The starting design is a 67-residue minibinder against ribosomal RNA large subunit methyltransferase H from Bacillota. Nothing here rests on binding experiments: every structure and outcome is a prediction.

Target sequence: MKLIAVGKNKDKALQSLEKEYIKRLGAFTKMEVIEVRDEANDHADRPAEAELIKDKEGKRVLEKIRDNDFVILLDLHGSMESSESFAKKMDEWLTRSSSLVFVIAGSLGPGHEVLRRANVRWKLSDLTFTHLMTRILVLEQVYRAYMINNNRSYHK

Starting design: GKEEIEALAAEVKAVAESSLSSGEKLTKFLRLHVAVYRFLQNTSDPEEKAMAERLLRVIHVLIKENQ

The two are predicted to dock like this:
Amino acid sequence: MKLIAVGKNKDKALQSLEKEYIKRLGAFTKMEVIEVRDEANDHADRPAEAELIKDKEGKRVLEKIRDNDFVILLDLHGSMESSESFAKKMDEWLTRSSSLVFVIAGSLGPGHEVLRRANVRWKLSDLTFTHLMTRILVLEQVYRAYMINNNRSYHK
Amino acid sequence: GKEEIEALAAEVKAVAESSLSSGEKLTKFLRLHVAVYRFLQNTSDPEEKAMAERLLRVIHVLIKENQ
């Protein structure tokens, strides 16, 4: 299982928390977090420049995806899920492919080719989260889904 | 329930007012953000949703202040 994120995590506290979730997930699956380079976006207010940035970032994402991967794109236009509904959907996705890939696009959103490649689009919230917080929430939701599907308690 | 979200809000305030380092505060705020998001994801009560959404916005600011 992979999580592909555009941009680097330079924060030590977030790196530590990310490693903690990867270790917890190790009871169920190997989770690999893959960072791809973002583009400088100083002129991203121009529509043509924004599209070029999204396409370049998208190409780097697609280089990490295999043809048989089932791709879940984090997208503001995707479907929101409860913990239970996400767990059910993840179980269904795993029947279609043994390889799930979660994608977090850059700050400008996904490019056309990433959108076309995505099998499903998942919306975390109507709220705006930092890119780093989005990584943590995806990992936690995947861990919770495994705990639900394997009939294990995940208590606070 | 409202008691759960109120307890999370109190914990956010306690961490914010603490003498912990920025790195220690950041770690705690990230975990609190996860807990409040989980509460929001699984509540159907509009008042509980509004409380959780406000708290996530507060935690978002606190995370940025400690990065």

The binder's second helix supplies most of the interface. Its L26 and L30 rest against target A13, with L30 also reaching L14 and L17. Further along, binder H33 and Y37 cover a hydrophobic patch formed by target L124, F129, M133 and L137. Binder R31 and R38 form salt bridges with target E20 and E140, respectively, while binder Q41 and N42 hydrogen-bond to target S83. From the third helix, E53 and L56 lean on target L127.

Each step is compared with the parent sequence, meaning the best design so far.

## Step 1: R31→Q

What happens when binder R31 becomes an uncharged glutamine?

Result: Predicted affinity stays about the same, so the parent sequence is kept. Arginine lies against target L17 and pairs with E20, whereas glutamine hardly reaches either. Arginine also sits near the positive target R24, so relief of that repulsion may offset the lost contacts.

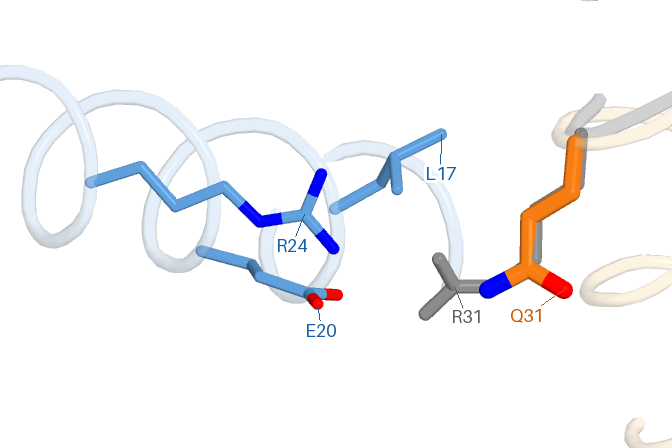
R31→Q, with the old side chain in gray, the new one in orange, and target L17, E20 and R24 in blue. Only one of the repeated predictions is pictured each time, with dashes for its possible hydrogen bonds; the text counts only contacts that most of the models share.

## Step 2: Q41→K

How does lysine compare with glutamine at binder position 41?

Result: The variant is predicted to bind worse and is set aside. Glutamine hydrogen-bonds to target S83, Q141 and the backbone of E81. The variant cannot be placed reliably, but a charged side chain that only donates hydrogen bonds may suit this site less than an amide.

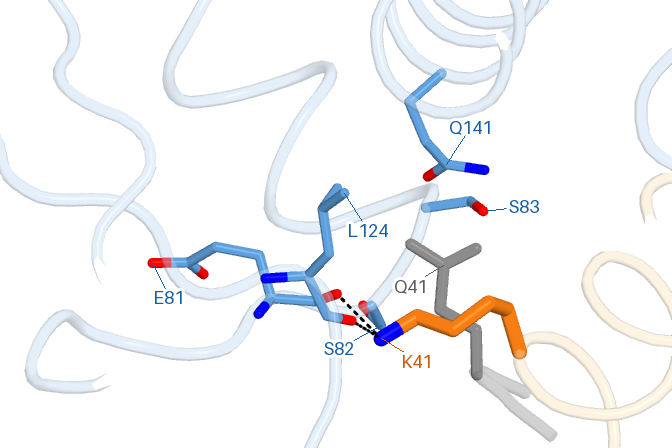
Q41→K beside target E81, S82, S83 and Q141.

## Step 3: Y37→R + E53→F

What follows from arginine at binder position 37 and phenylalanine at 53?

Result: Predicted affinity decreases sharply, and neither change is kept. In the parent sequence, Y37 contacts target L124, F129 and L137, and E53 contacts target L127. No dependable arrangement emerges for the variant. Burying a charge in the hydrophobic patch is a plausible cost, but the two effects cannot be separated.

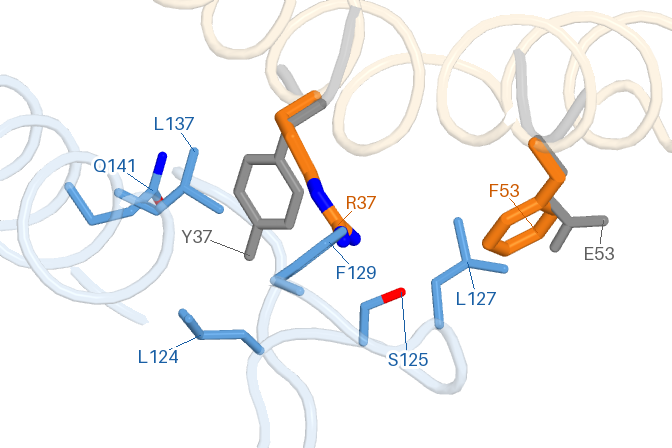
Y37→R + E53→F laid onto the parent's pose, near target L124, L127, F129 and L137.

## Step 4: R31→K

Does it matter whether arginine or lysine carries the charge at binder position 31?

Result: Predicted binding is essentially unchanged, and R31 stays. Lysine preserves the contact with target L17 and the salt bridge to E20. Since glutamine fares similarly, that bridge appears dispensable.

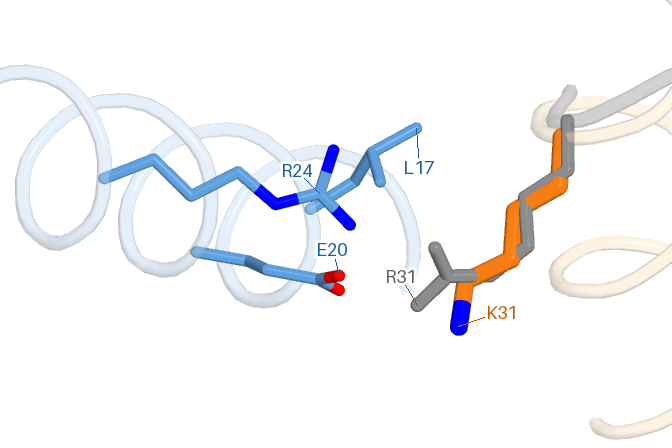
R31→K with target L17, E20 and R24.

## Step 5: V34→Y

What does a tyrosine do in place of binder V34?

Result: This variant is expected to be a much weaker binder and is dropped. Valine sits mid-interface against target E140. The tyrosine's contacts are uncertain, but its large ring probably crowds the space between the helix and the target.

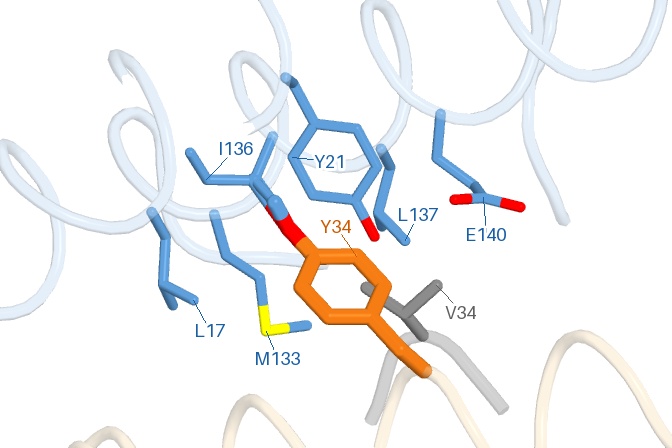
V34→Y among target L17, Y21, I136 and E140.

## Step 6: V34→A + R38→K

How does the binder fare with alanine at 34 and lysine at 38?

Result: The pair is predicted to weaken binding greatly and is not kept. Both original residues contact target E140, R38 through a salt bridge, and R38 also lies along target R144. The variant has no trustworthy modelled complex. Alanine may leave a gap, or lysine may pair less well, and either could contribute.

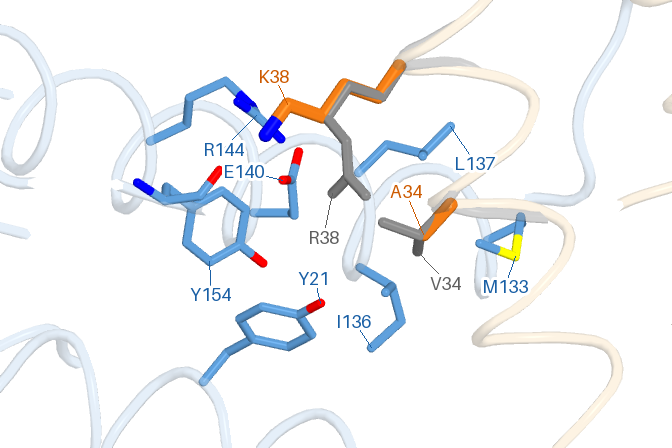
V34→A + R38→K laid onto the parent's pose, near target Y21, E140 and R144.

## Step 7: H33→F

What is the effect of exchanging binder H33 for phenylalanine?

Result: Predicted affinity holds roughly level, so histidine remains. Phenylalanine keeps the contacts with target F129 and M133 and adds L137. Elsewhere, binder L30 gains target M133 while binder N42 loses a hydrogen bond to the backbone of target S83. These and other shifts may cancel.

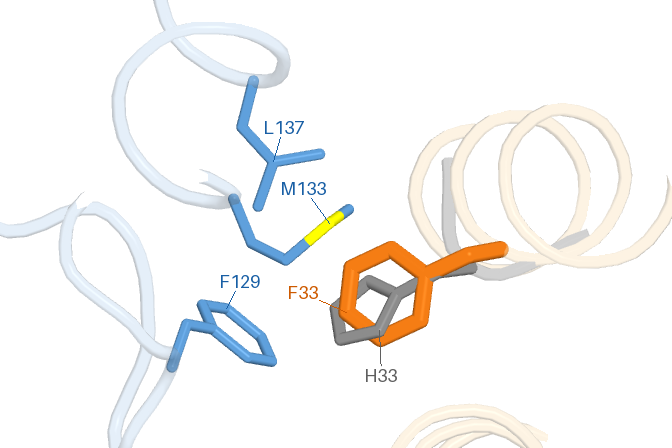
H33→F against target F129, M133 and L137.

## Step 8: L26→H + Y37→L

What comes of histidine at binder position 26 together with leucine at 37?

Result: The variant is a far poorer predicted binder and is discarded. The parent's L26 touches target A13 and its Y37 spans the hydrophobic patch, but the variant's placement is unresolved. Leucine may fill that patch less well than a flat ring, although the histidine could also be responsible.

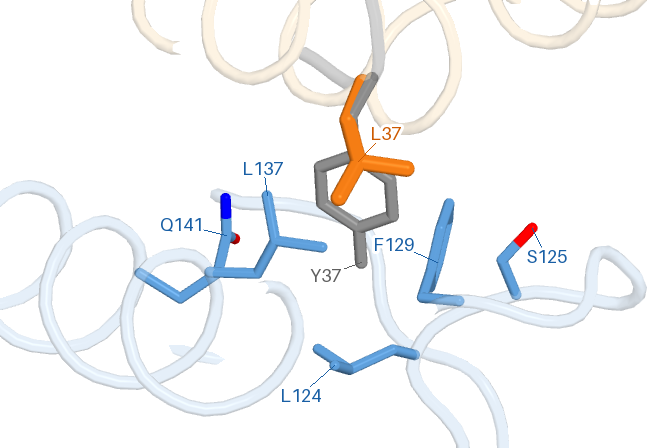
The Y37→L change with target L124, F129, L137 and Q141.

## Step 9: N42→S

What happens when binder N42 is shortened to serine?

Result: The design is predicted to bind about as well as before, and the parent sequence stands. Asparagine's hydrogen bonds to target S83 give way to a glancing contact, and binder Q41 loses its bonds to target S83 and Q141. Binder R57 gains contact with target L127. The lost bonds seem to bring little net benefit.

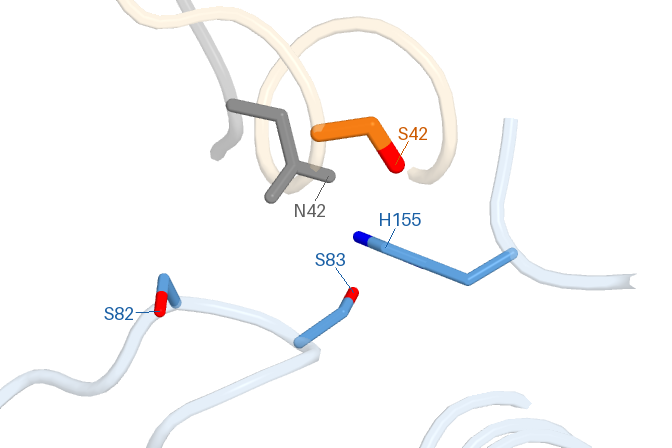
N42→S near target S82, S83 and H155.

## Step 10: Y37→F

Does removing the hydroxyl from binder Y37 make a difference?

Result: There is no clear shift in predicted affinity, and the parent sequence is retained. Phenylalanine loses the hydrogen bond to the backbone of target L124 but still nestles against L124, F129, L137 and Q141. The ring appears to matter more than the hydroxyl.

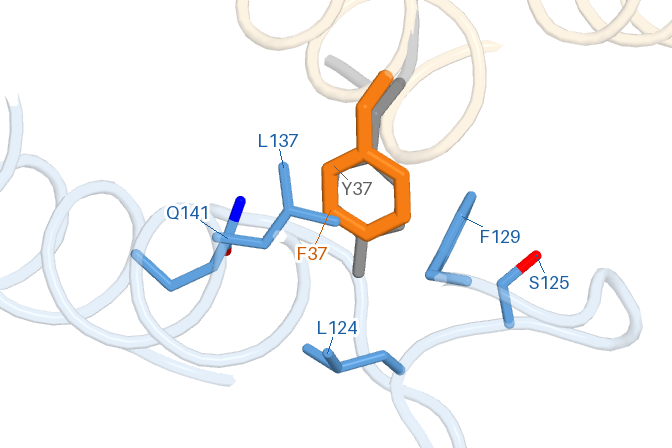
Y37→F among target L124, F129, L137 and Q141.

## Step 11: H60→Q

How does glutamine compare with H60 on the binder's third helix?

Result: Predicted affinity increases, and H60→Q enters the parent sequence. Histidine only grazes the target loop from T128 to T130, whereas glutamine hydrogen-bonds to the backbone of T128. Its flexible amide probably reaches that backbone more easily, outweighing a lost contact between binder Y37 and target Q141.

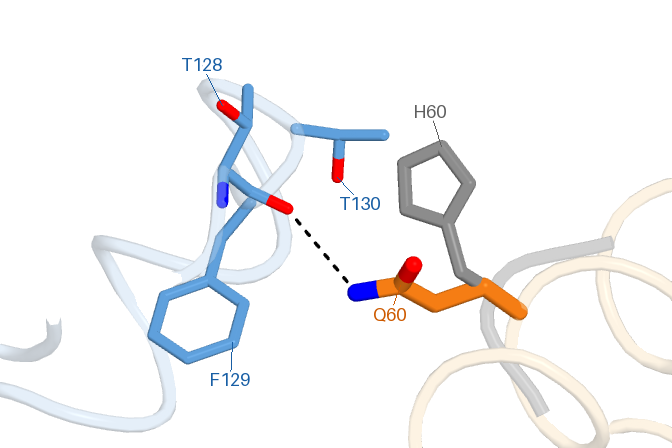
H60→Q beside target T128, F129 and T130.

## Step 12: L26→F

What does phenylalanine do in place of binder L26?

Result: The change is predicted to weaken binding, so leucine stays. The ring keeps the contact with target A13 and extends to D11, while hydrogen bonds from binder Q67 to target D11 and from binder Q41 to target S83 disappear. Covering a carboxylate without offering it a polar partner may be costly.

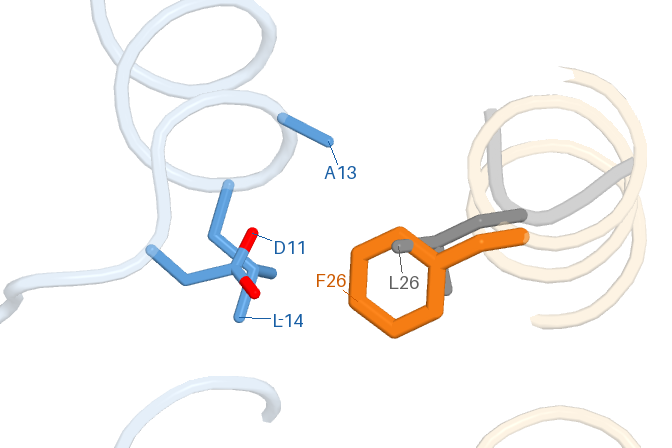
L26→F with target D11, A13 and L14.

## Step 13: L30→Q

How does the binder respond to glutamine at position 30?

Result: It is predicted to bind far worse, and the change is dropped. Leucine rests on the nonpolar target residues A13 and L14. The variant's contacts cannot be read with confidence, but an amide is probably a poor match for that surface.

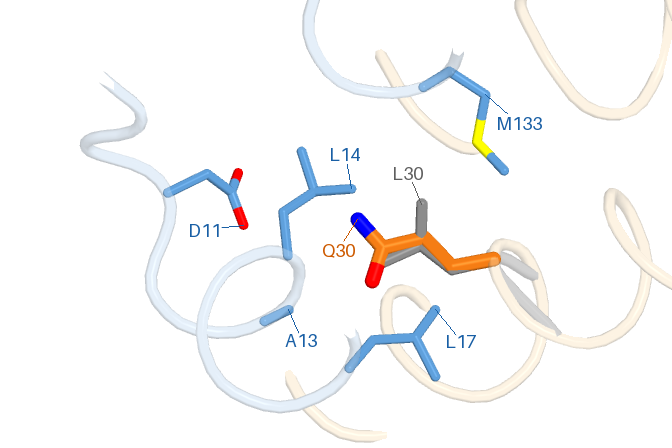
L30→Q laid onto the parent's pose, near target A13, L14 and L17.

## Step 14: L56→F + Q67→V

What follows when binder L56 becomes phenylalanine and the terminal Q67 becomes valine?

Result: A large decrease in predicted affinity leaves the parent sequence in place. Binder L56 contacts target L127, and binder Q67 hydrogen-bonds to target D11. How the variant sits is unclear. The ring may be too bulky, and valine's side chain cannot hydrogen-bond, but neither change is tested alone.

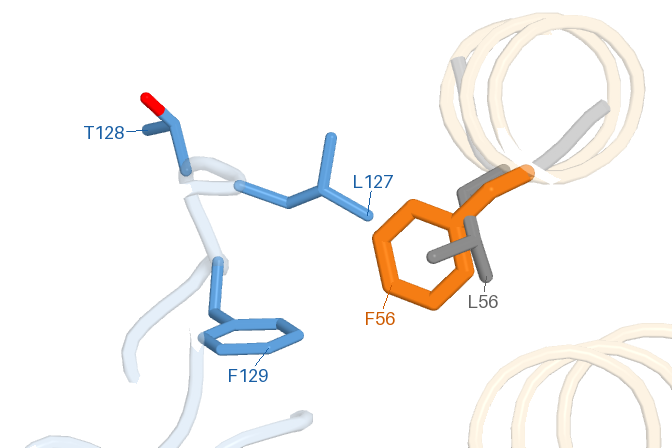
The L56→F change beside target L127, T128 and F129.

## Step 15: Y37→F + N42→G

What happens with phenylalanine at binder position 37 and glycine at 42?

Result: The variant is expected to be a much stronger binder, and both changes are carried forward. F37 stays on the hydrophobic patch without the bond to target L124, and G42 scarcely meets target S83. Binder Q41 trades its side-chain bonds to target S83 and Q141 for bonds from its own backbone to S83. Binder V34 gains target Y21, while binder L26 eases away from target A13.

Glycine's small size and flexibility may let the helix end settle closer to the target. Y37→F alone is neutral in step 10, which points to glycine or the combination, although that step has a different parent sequence.

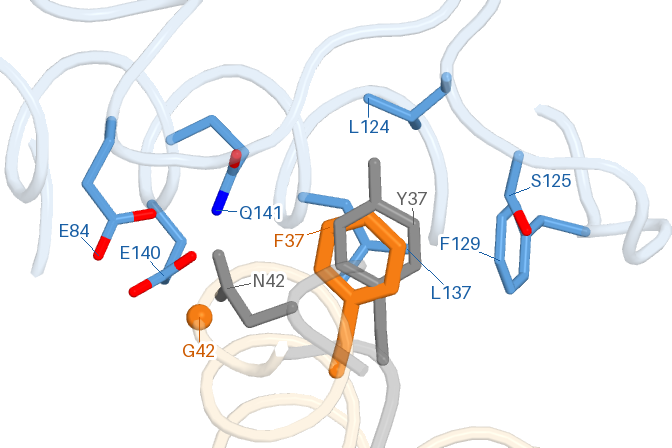
Y37→F + N42→G with target E84, L124, F129, L137 and Q141.

## Step 16: L26→Y

What is the effect of tyrosine at binder position 26?

Result: This design is a better predicted binder and becomes the parent sequence. Where leucine only brushes target A13, tyrosine lies against both A13 and D11 and hydrogen-bonds to D11. The hydroxyl may supply the polar partner that phenylalanine lacks in step 12, though the parent sequences differ.

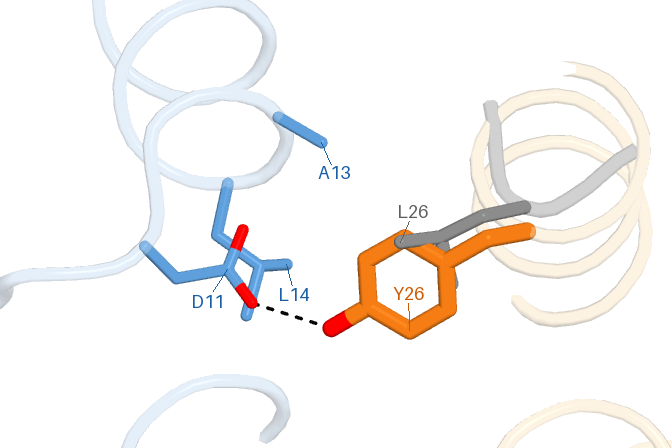
L26→Y with target D11, A13 and L14.

## Step 17: R57→V

How does valine compare with binder R57?

Result: Predicted binding is much the same, and arginine is retained. The long arginine side chain lies against target L127, which valine hardly reaches. This contact appears to contribute little.

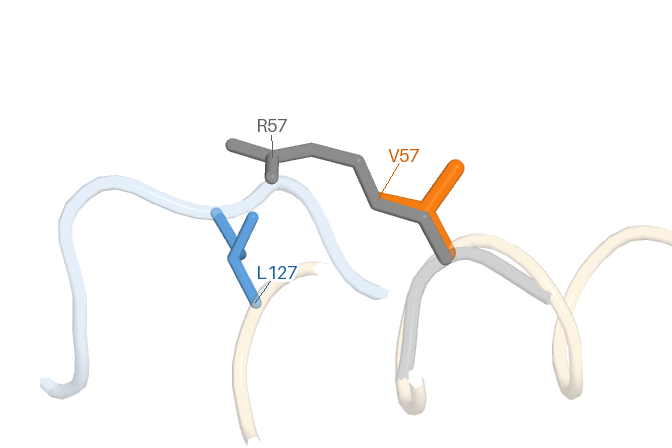
R57→V beside target L127.

## Step 18: E53→Q

What happens when glutamine removes the charge of binder E53?

Result: Predicted affinity is about equal, and the change is not adopted. Both side chains rest on target L127, suggesting that this contact does not depend on charge.

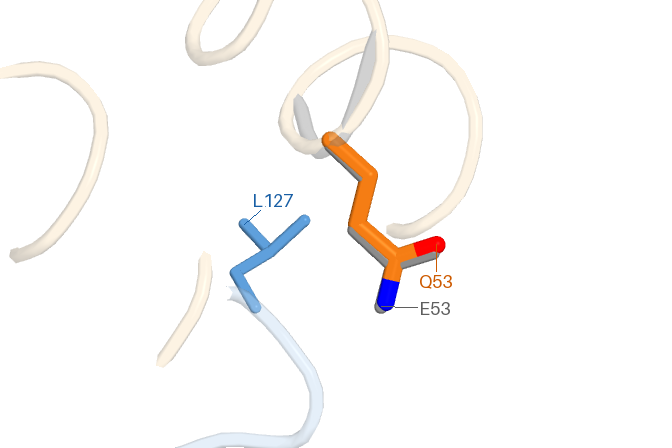
E53→Q beside target L127.

## What the predictions favor

The best design overall comes from step 16. It carries L26→Y + Y37→F + N42→G + H60→Q and is predicted to bind far better than the start, with a confidently modelled interface.

Final design: GKEEIEALAAEVKAVAESSLSSGEKYTKFLRLHVAVFRFLQGTSDPEEKAMAERLLRVIQVLIKENQ

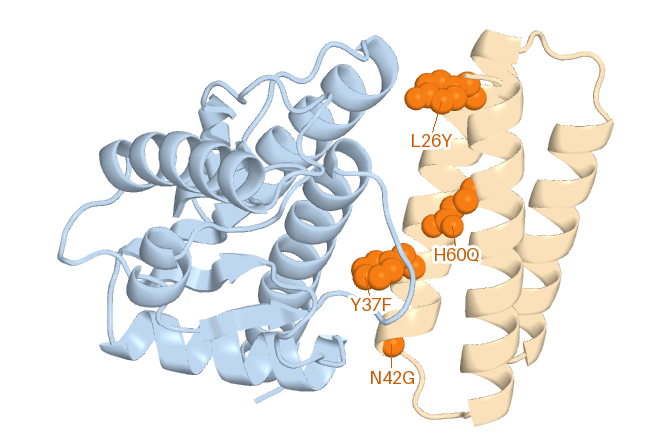
The whole final complex, with the target in pale blue, the binder in pale orange, and side chains that differ from the start as orange spheres.

The predictions favor a closely fitting nonpolar face on the binder's second helix: leucine at 30 against target A13 and L14, a compact valine at 34 against target Y21 and E140, and an aromatic ring at 37 against target F129 and L137. Binder R38 and L56 are prudent to keep, though each is changed only as part of a pair.

Around that core, they favor well-placed hydrogen bonds, from binder Y26 to target D11, from binder Q60 to the backbone of target T128, and from binder Q41 to target E81 and S83. Glycine at binder position 42 is favored in combination with F37. Binder positions 31, 33, 53 and 57 tolerate the single changes tried.

On the binder, the predictions argue against a polar side chain at 30, a bulky one at 34, lysine at 41 and phenylalanine at 26. Giving up the aromatic ring at 37 also looks risky, although that evidence comes only from paired changes.